The target was a CHRD domain-containing protein from Flavobacteriaceae, possibly a single domain of it.

Target sequence: MKNTMRILPLAIIMIISSCSSETFTEPLPDKTKSVVVIIDHNDNEIQESLSTLHRNRDGIAVSFKTNGLIPGNVYTLWYVIFGETSGPPTSTYAGGIISDGNGNGNFTAQKSIGEIFNNPLTAEVHLALRTHGQAQPGMIASQIQTMDGGCLLPDIGFPSGPTLHPDSDQLGYCANIQVAMHPAVK

Starting minibinder sequence: MTPEEEREYYRLKAKIFFKFLNKHPRNPEIKRKFERVMRGKDIDTPPGEPVEKTIENLKKLLKILE

Backbone model:
Amino acid sequence: MKNTMRILPLAIIMIISSCSSETFTEPLPDKTKSVVVIIDHNDNEIQESLSTLHRNRDGIAVSFKTNGLIPGNVYTLWYVIFGETSGPPTSTYAGGIISDGNGNGNFTAQKSIGEIFNNPLTAEVHLALRTHGQAQPGMIASQIQTMDGGCLLPDIGFPSGPTLHPDSDQLGYCANIQVAMHPAVK
Amino acid sequence: MTPEEEREYYRLKAKIFFKFLNKHPRNPEIKRKFERVMRGKDIDTPPGEPVEKTIENLKKLLKILE
């Protein structure tokens, strides 16, 4: 077992390492890190907020540190990723939290490349924060997993608007309230 | 873009994002314009025009979305 692994990994790594030793011959985008402030739905830049995005060939890693939230409410974060061609973006869940007693929230997440996300080095990436109302004991798992709360409008390819699901009318509100906009890299 | 123009452009894109998603998500003409704007494409200005024209066109779209 161990002898077979030695032969295969070393040969592959050496070939890749030889190519990478000439990093100046293959131009990478100048910006693999993006740092932006977070903007709320009332046209305010949120003071002391910060979102970071790191890109590589295998995907993206993000942080979203915010404030101005209602303490004890449920919030979810969503990737909204725009390919280079026309058509709808791809929206996928990034995470869910309950805001702290001071109205602060912090998310970290990663997203790997796949069939629908194949441009991690260049894509326009938005992180959208959605509100789902006050955390309700016994319902938190459903509130944090917004797809079960009826917040999806499949005909437009986005999570959107107030909840359309009867259970969500009692538990949460699916409005987009904050966004971090990480620009495409040219 | 200057830093001031970049902040204004970015602020306008965020306003369009919220107005579309919260008020107009099922309007197909607005959806088409939204998708182009979010990709950094100028839907009403030919390529190579100055950034002031792009900002002007974003402001026009926002007025329609009000």
């Amino acid at each position: 077992m161990k002898n077979t692994m030695r032969i295969l990994p070393l040969a592959i790594i050496m070939i890749i390492s030889s190519c990478s030793s000439e990093t100046f011959t293959e131009p990478l985008p100048d910006k693999t890190k993006s740092v932006v402030v977070i903007i709320d739905h009332n046209d305010n830049e949120i003071q002391e907020s910060l979102s970071t995005l790191h890109r590589n060939r295998d995907g993206i890693a993000v942080s979203f540190k915010t404030n101005g939230l209602i303490p004890g409410n449920v919030y979810t974060l969503w990737y909204v990723i725009f390919g280079e061609t026309s058509g709808p973006p791809t929206s996928t869940y990034a995470g869910g939290i309950i805001s702290d007693g001071n109205g602060n929230g912090n998310f970290t997440a990663q997203k790997s490349i796949g069939e629908i996300f194949n441009n991690p080095l260049t894509a326009e990436v938005h992180l959208a924060l959605r509100t789902h109302g006050q955390a309700q004991p016994g319902m938190i798992a459903s509130q944090i997993q917004t797809m079960d709360g009826g917040c999806l409008l499949p005909d437009i390819g986005f999570p959107s608007g107030p909840t359309l699901h009867p259970d969500s009318d009692q538990l949460g509100y699916c409005a987009n309230i904050q966004v971090a906009m990480h620009p495409a890299v040219k | 873009m200057t830093p001031e123009e970049e902040r204004e452009y970015y602020r306008l894109k965020a306003k369009i994002f919220f107005k579309f998603l919260n008020k107009h998500p099922r309007n197909p003409e607005i959806k088409r314009k939204f998708e182009r704007v979010m990709r950094g494409k100028d839907i009403d200005t030919p390529p190579g025009e100055p950034v002031e024209k792009t900002i002007e066109n974003l402001k026009k779209l926002l007025k329609i979305l009000e």

All structures and binding effects described here were predicted by computation, and none was measured in a laboratory.

The first mutant, A14L, was a far poorer predicted binder than the starting design. A14, in the binder's first helix, lay against the target's I39 and M181. With leucine there, no reliable complex was modelled, suggesting that the space was too tight for a larger hydrophobic side chain.

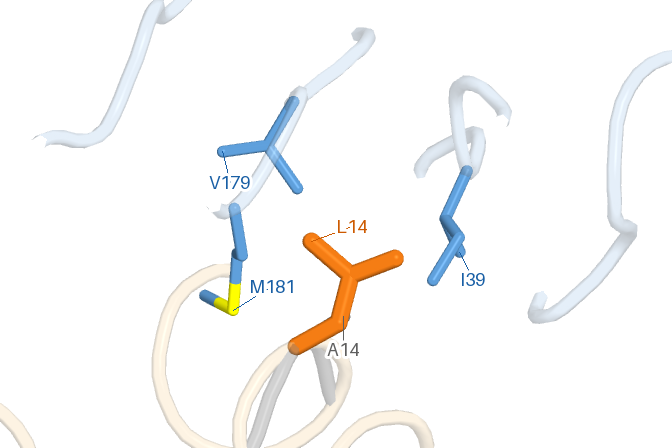
A14L laid onto the earlier pose, with the old side chain gray, the new one orange, and target residues I39, V179 and M181 blue. Only one of the repeated predictions is pictured each time, with dashes for its possible hydrogen bonds; the discussion ignores those that don't recur across predictions.

A14N was also predicted to be strongly deleterious, and left the binder's placement uncertain. Asparagine brought both bulk and a polar amide toward the target's I39 and M181, whose side chains probably could not satisfy its need for hydrogen bonds.

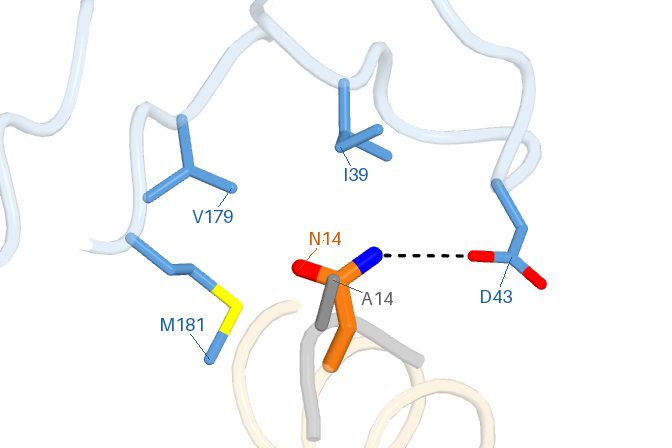
A14N with target residues I39, D43, V179 and M181.

K41N gave a better predicted binder and became the incumbent, the design to build on and beat. The lysine, in a binder loop, had only grazed the target's E84, and the asparagine made no consistent contact in this model. The contacts did not explain the gain.

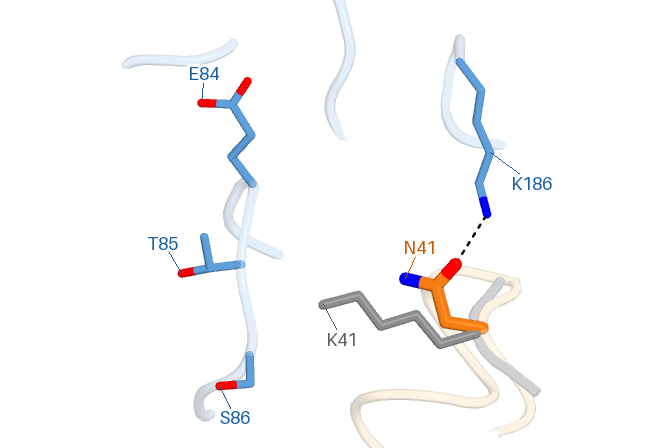
K41N with target residues E84, T85, S86 and K186.

The predicted effect of N22L was severely deleterious. N22, in the first helix, hydrogen-bonded to the target's T163 and N176, including the N176 backbone, and rested against L164. Leucine is similar in size but has no polar side-chain atoms, which may be why no dependable pose emerged.

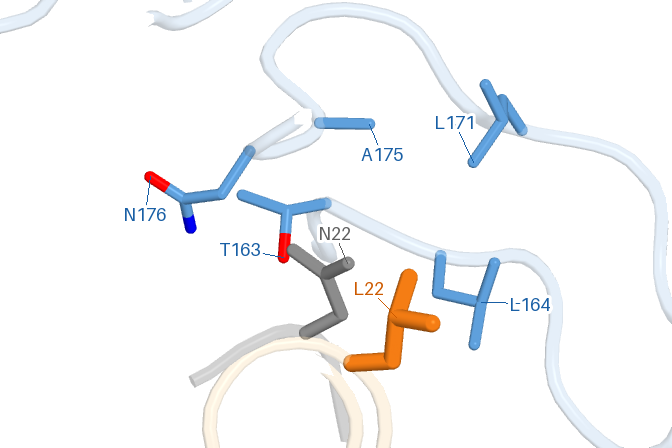
N22L laid onto the earlier pose, with target residues T163, L164, A175 and N176.

N22V likewise made a much poorer predicted binder, with no trustworthy complex. Valine, like leucine, removed the amide, so together these mutants suggested that the target's T163 and N176 needed a hydrogen-bonding partner.

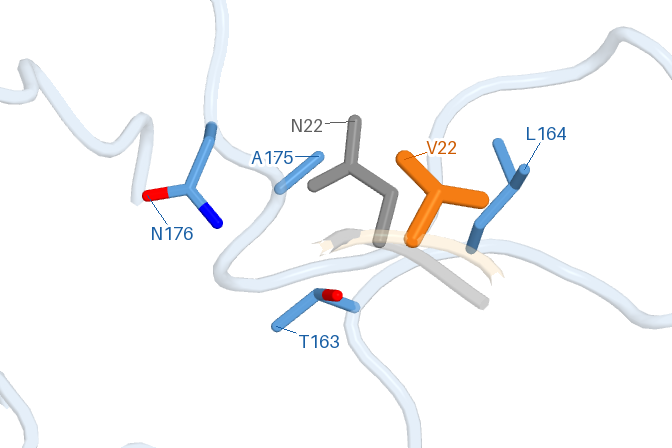
N22V laid onto the earlier pose, with target residues T163, L164 and N176.

K13L was predicted to be highly deleterious. This first-helix lysine formed a salt bridge with the target's E124 and leaned on M181. Leucine kept the hydrocarbon character but gave up the reach and charge, a plausible reason that the binder could no longer be placed with confidence.

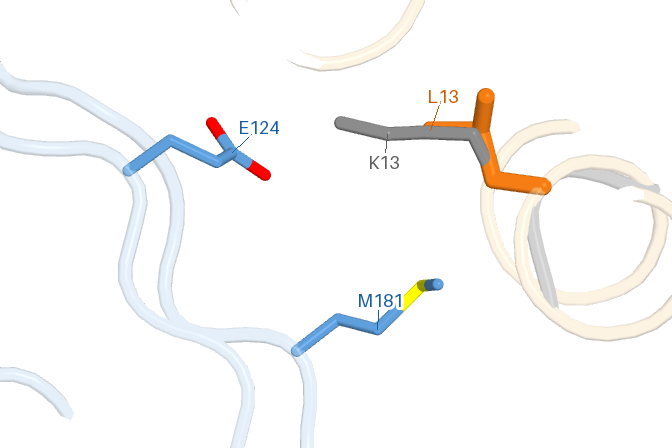
K13L laid onto the earlier pose, with target residues E124 and M181.

With A14S, the design was a far poorer predicted binder and had no reliable pose. Serine adds only a hydroxyl to alanine. Taken with leucine and asparagine, it implied that the spot against the target's I39 and M181 required a side chain both very small and nonpolar.

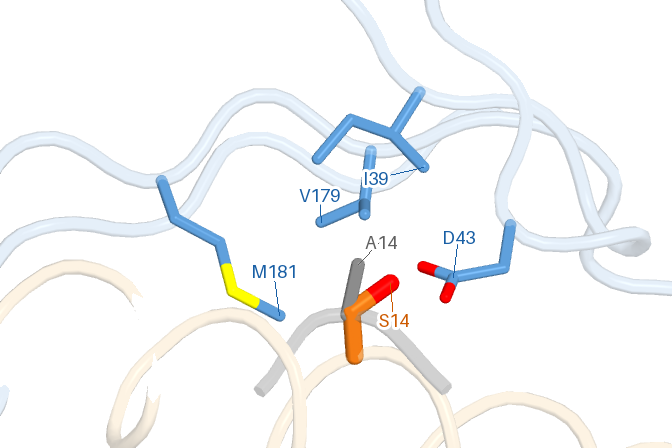
A14S with target residues I39, D43, V179 and M181.

R39K was predicted to be strongly deleterious. From the binder's second helix, R39 lay against the target's F82 and S86 and hydrogen-bonded to the backbone of G83, T85 and G87. The mutant gave no convincing complex. Lysine kept the charge, but presumably could not replace the flat guanidinium group, which can donate hydrogen bonds in several directions at once.

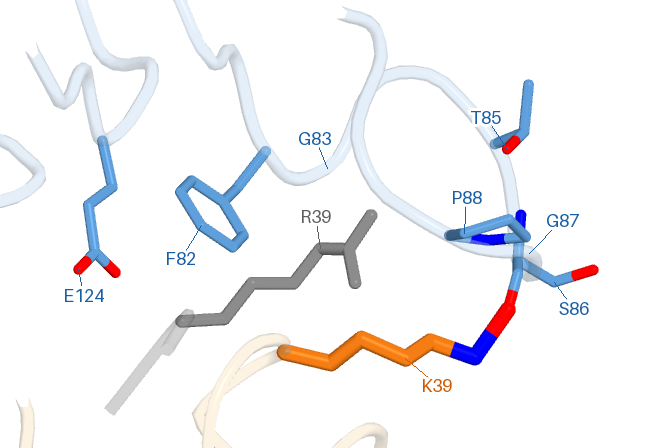
R39K with target residues F82, G83, T85, S86 and G87.

L21G produced a much poorer predicted binder, whose pose was uncertain. This first-helix leucine only brushed the target's T163 and N176, hardly enough to account for the loss. Glycine may instead have loosened the helix or removed packing within the binder.

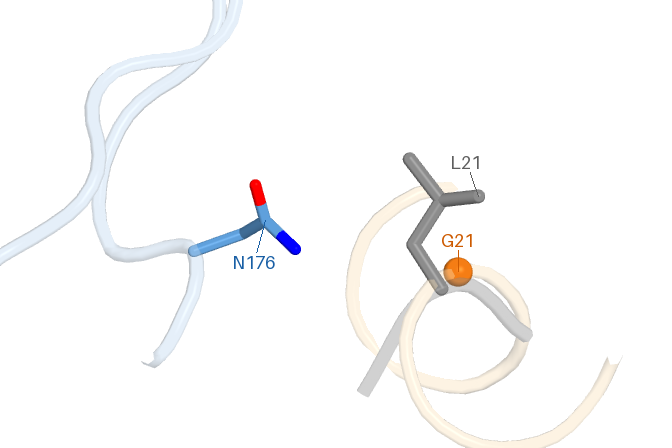
L21G laid onto the earlier pose, with target residue N176.

F17Y, too, was predicted to be severely deleterious. F17 projected from the first helix onto a largely hydrophobic strand surface formed by the target's V80, H126, A128, V179 and M181. No dependable complex was obtained with tyrosine, whose hydroxyl probably lacked room or a partner there.

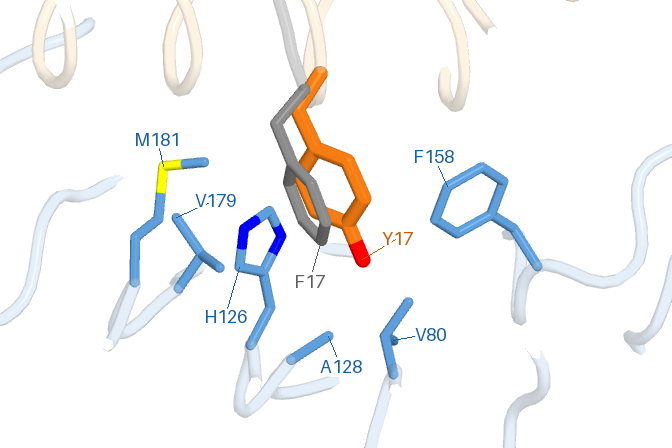
F17Y with target residues V80, H126, A128, V179 and M181.

K13R was a far poorer predicted binder than the incumbent and could not be placed reliably. Arginine could in principle still pair with the target's E124, so charge alone seemed insufficient. Considering leucine as well, the site beside the target's M181 appeared to need lysine's slender chain and compact charged tip together.

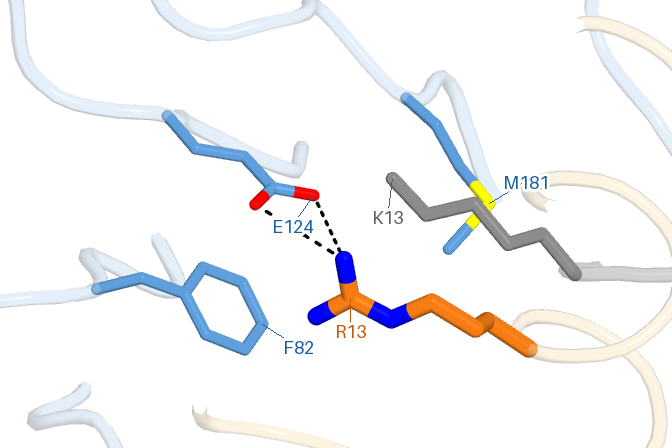
K13R with target residues F82, E124 and M181.

E35Y was predicted to be beneficial, and this mutant, which retained K41N, became the incumbent. The second-helix glutamate had touched the target's G87 and P88 and hydrogen-bonded to the G87 backbone. Tyrosine gave up that bond but spread across S86, G87, P88 and P89. Aromatic rings fit well against proline and glycine, so the broader coverage probably outweighed the lost bond.

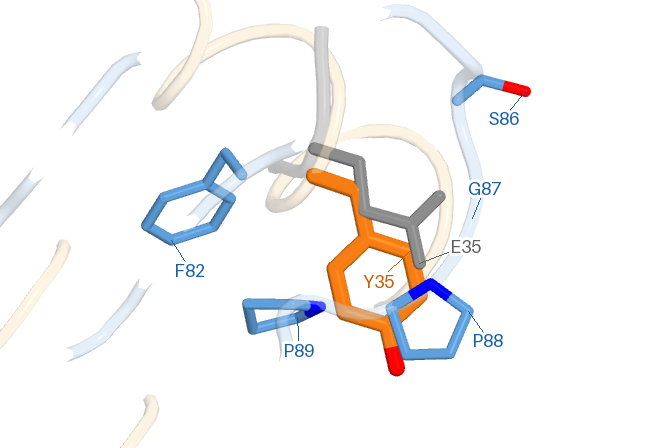
E35Y with target residues S86, G87, P88 and P89.

F18Y yielded a much poorer predicted binder. F18, in the first helix, nestled among the target's I39, D40 and H41 and the stretch from N176 to V179. Tyrosine left no credible pose, suggesting that this site could not accommodate an added hydroxyl, despite the polar residues around it.

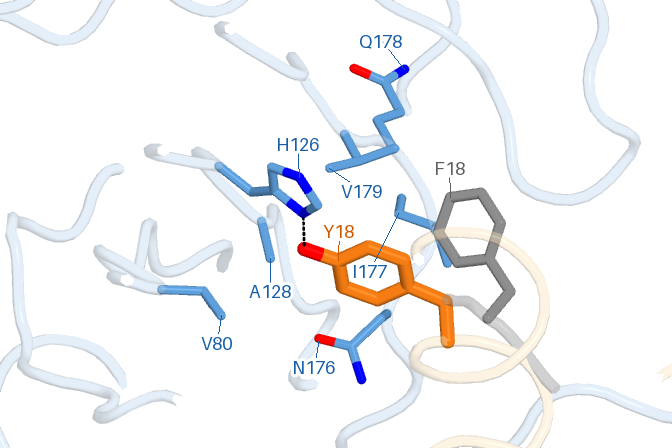
F18Y with target residues N176, I177, Q178 and V179.

R26F was predicted to be deleterious. Neither side chain at this binder loop position touched the target consistently. Elsewhere, the binder's Y35 lost contact with the target's S86, hinting at an indirect effect, but the local contacts offered no explanation.

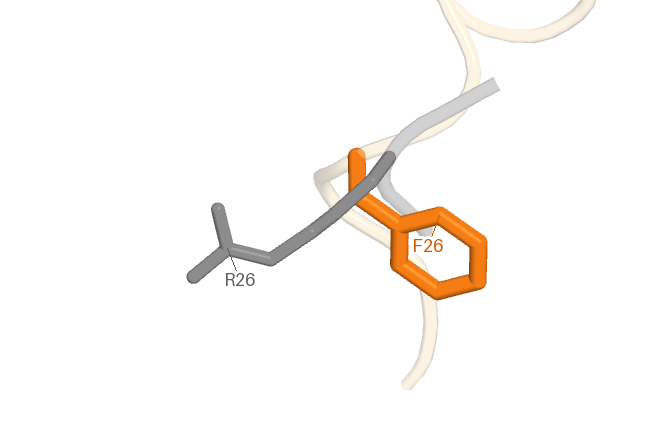
R26F, with the old binder laid onto the new pose and no target residue close enough to be drawn.

R26L was predicted to be roughly neutral and was not kept. Where arginine had made no lasting contact, leucine just skimmed the target's D155. The arginine therefore seemed dispensable, and the phenylalanine result was unlikely to reflect loss of charge alone.

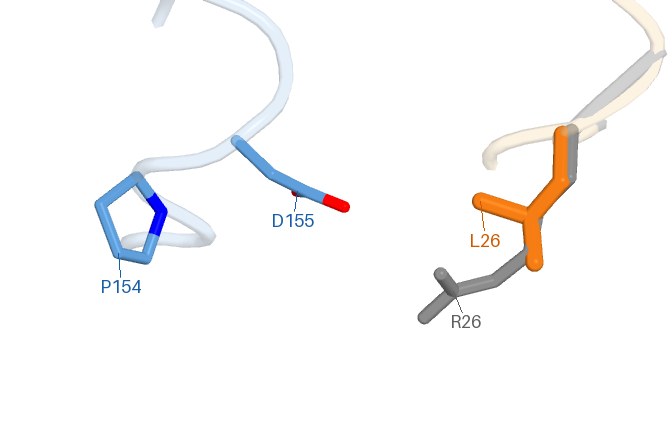
R26L with target residues P154 and D155.

K15N was neither a better nor a poorer predicted binder, so the incumbent stood. The first-helix lysine had formed a salt bridge with the target's D43, which asparagine only grazed. That bridge may have contributed little because the binder's R11 also paired with D43.

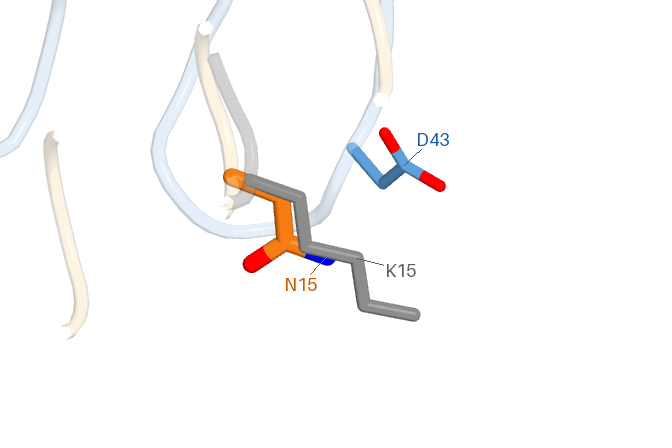
K15N with target residue D43.

M38F was predicted to be strongly deleterious, although phenylalanine touched the target's F82 and H126 just as the second-helix methionine had. Other contacts shifted: the binder's F17 lost the target's H126, and its L21 lost N176. The binder's R11 traded packing against the target's D43 for a hydrogen bond to that residue's backbone and contact with E45, while the binder's Y10 gained P183. The rigid ring may have nudged the first helix out of its best fit.

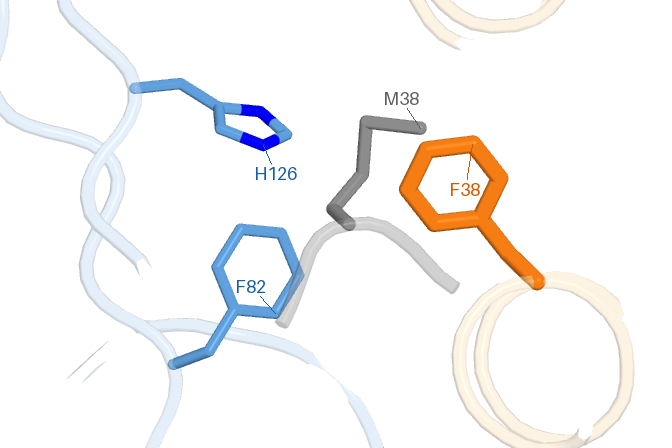
M38F, with the old binder laid onto the new pose, beside target residues F82 and H126.

R39S was a poorer predicted binder. Serine still touched the target's F82, but the hydrogen bonds to G83, T85, G87 and K186 disappeared, as did the contact with S86. The binder's F34 and Y35 also lost the target's F82 and S86, respectively, while its Y10 gained P183. As with lysine, the missing guanidinium was the likely cause, though the contacts did not reveal why serine cost less.

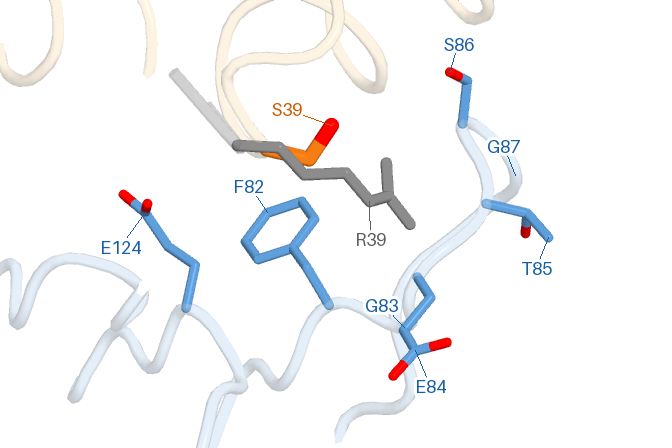
R39S with target residues F82, G83, T85, S86 and G87.

The best design overall carried K41N and E35Y. It was a far better predicted binder than the start, and its interface was modelled with confidence. In this model the binder's N41 hydrogen-bonded to the target's K186, a contact not seen consistently when the change first appeared.

Final sequence: MTPEEEREYYRLKAKIFFKFLNKHPRNPEIKRKFYRVMRGNDIDTPPGEPVEKTIENLKKLLKILE

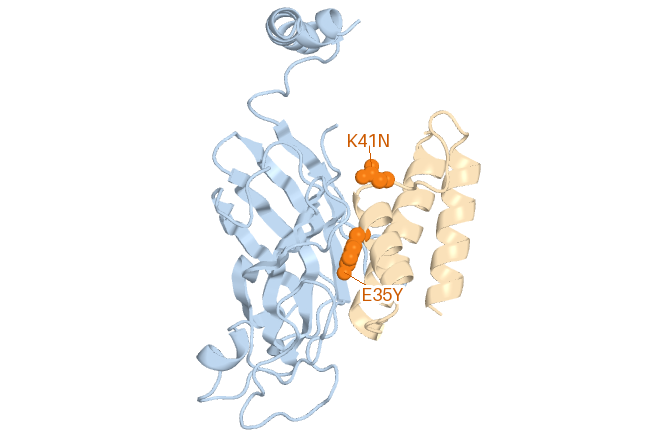
The whole final complex, with the target pale blue, the binder pale orange, and the changed side chains Y35 and N41 as orange spheres.

The predictions favored a closely fitted, nonpolar center on the binder's first helix: alanine at 14 against the target's I39 and M181, phenylalanine at 17 on the strand surface, and phenylalanine at 18 between the target's I39–H41 and N176–V179. Beside these, they favored lysine at 13 for the target's E124, asparagine at 22 for its N176, and leucine over glycine at 21.

On the second helix, the predictions favored flexible methionine at 38 against the target's F82 and H126, tyrosine at 35 across its S86–P89 loop, and arginine at 39 to hydrogen-bond with the nearby target backbone. Asparagine was preferred to lysine at binder position 41, while positions 15 and 26 each tolerated a replacement.

The changes to avoid, by these predictions, were extra bulk or hydroxyl groups in the center, hydrophobic replacements for the polar anchors, and phenylalanine at binder position 26 or 38. Even swapping lysine and arginine at 13 or 39 was strongly disfavored, suggesting that this target selected for side-chain shape as well as charge.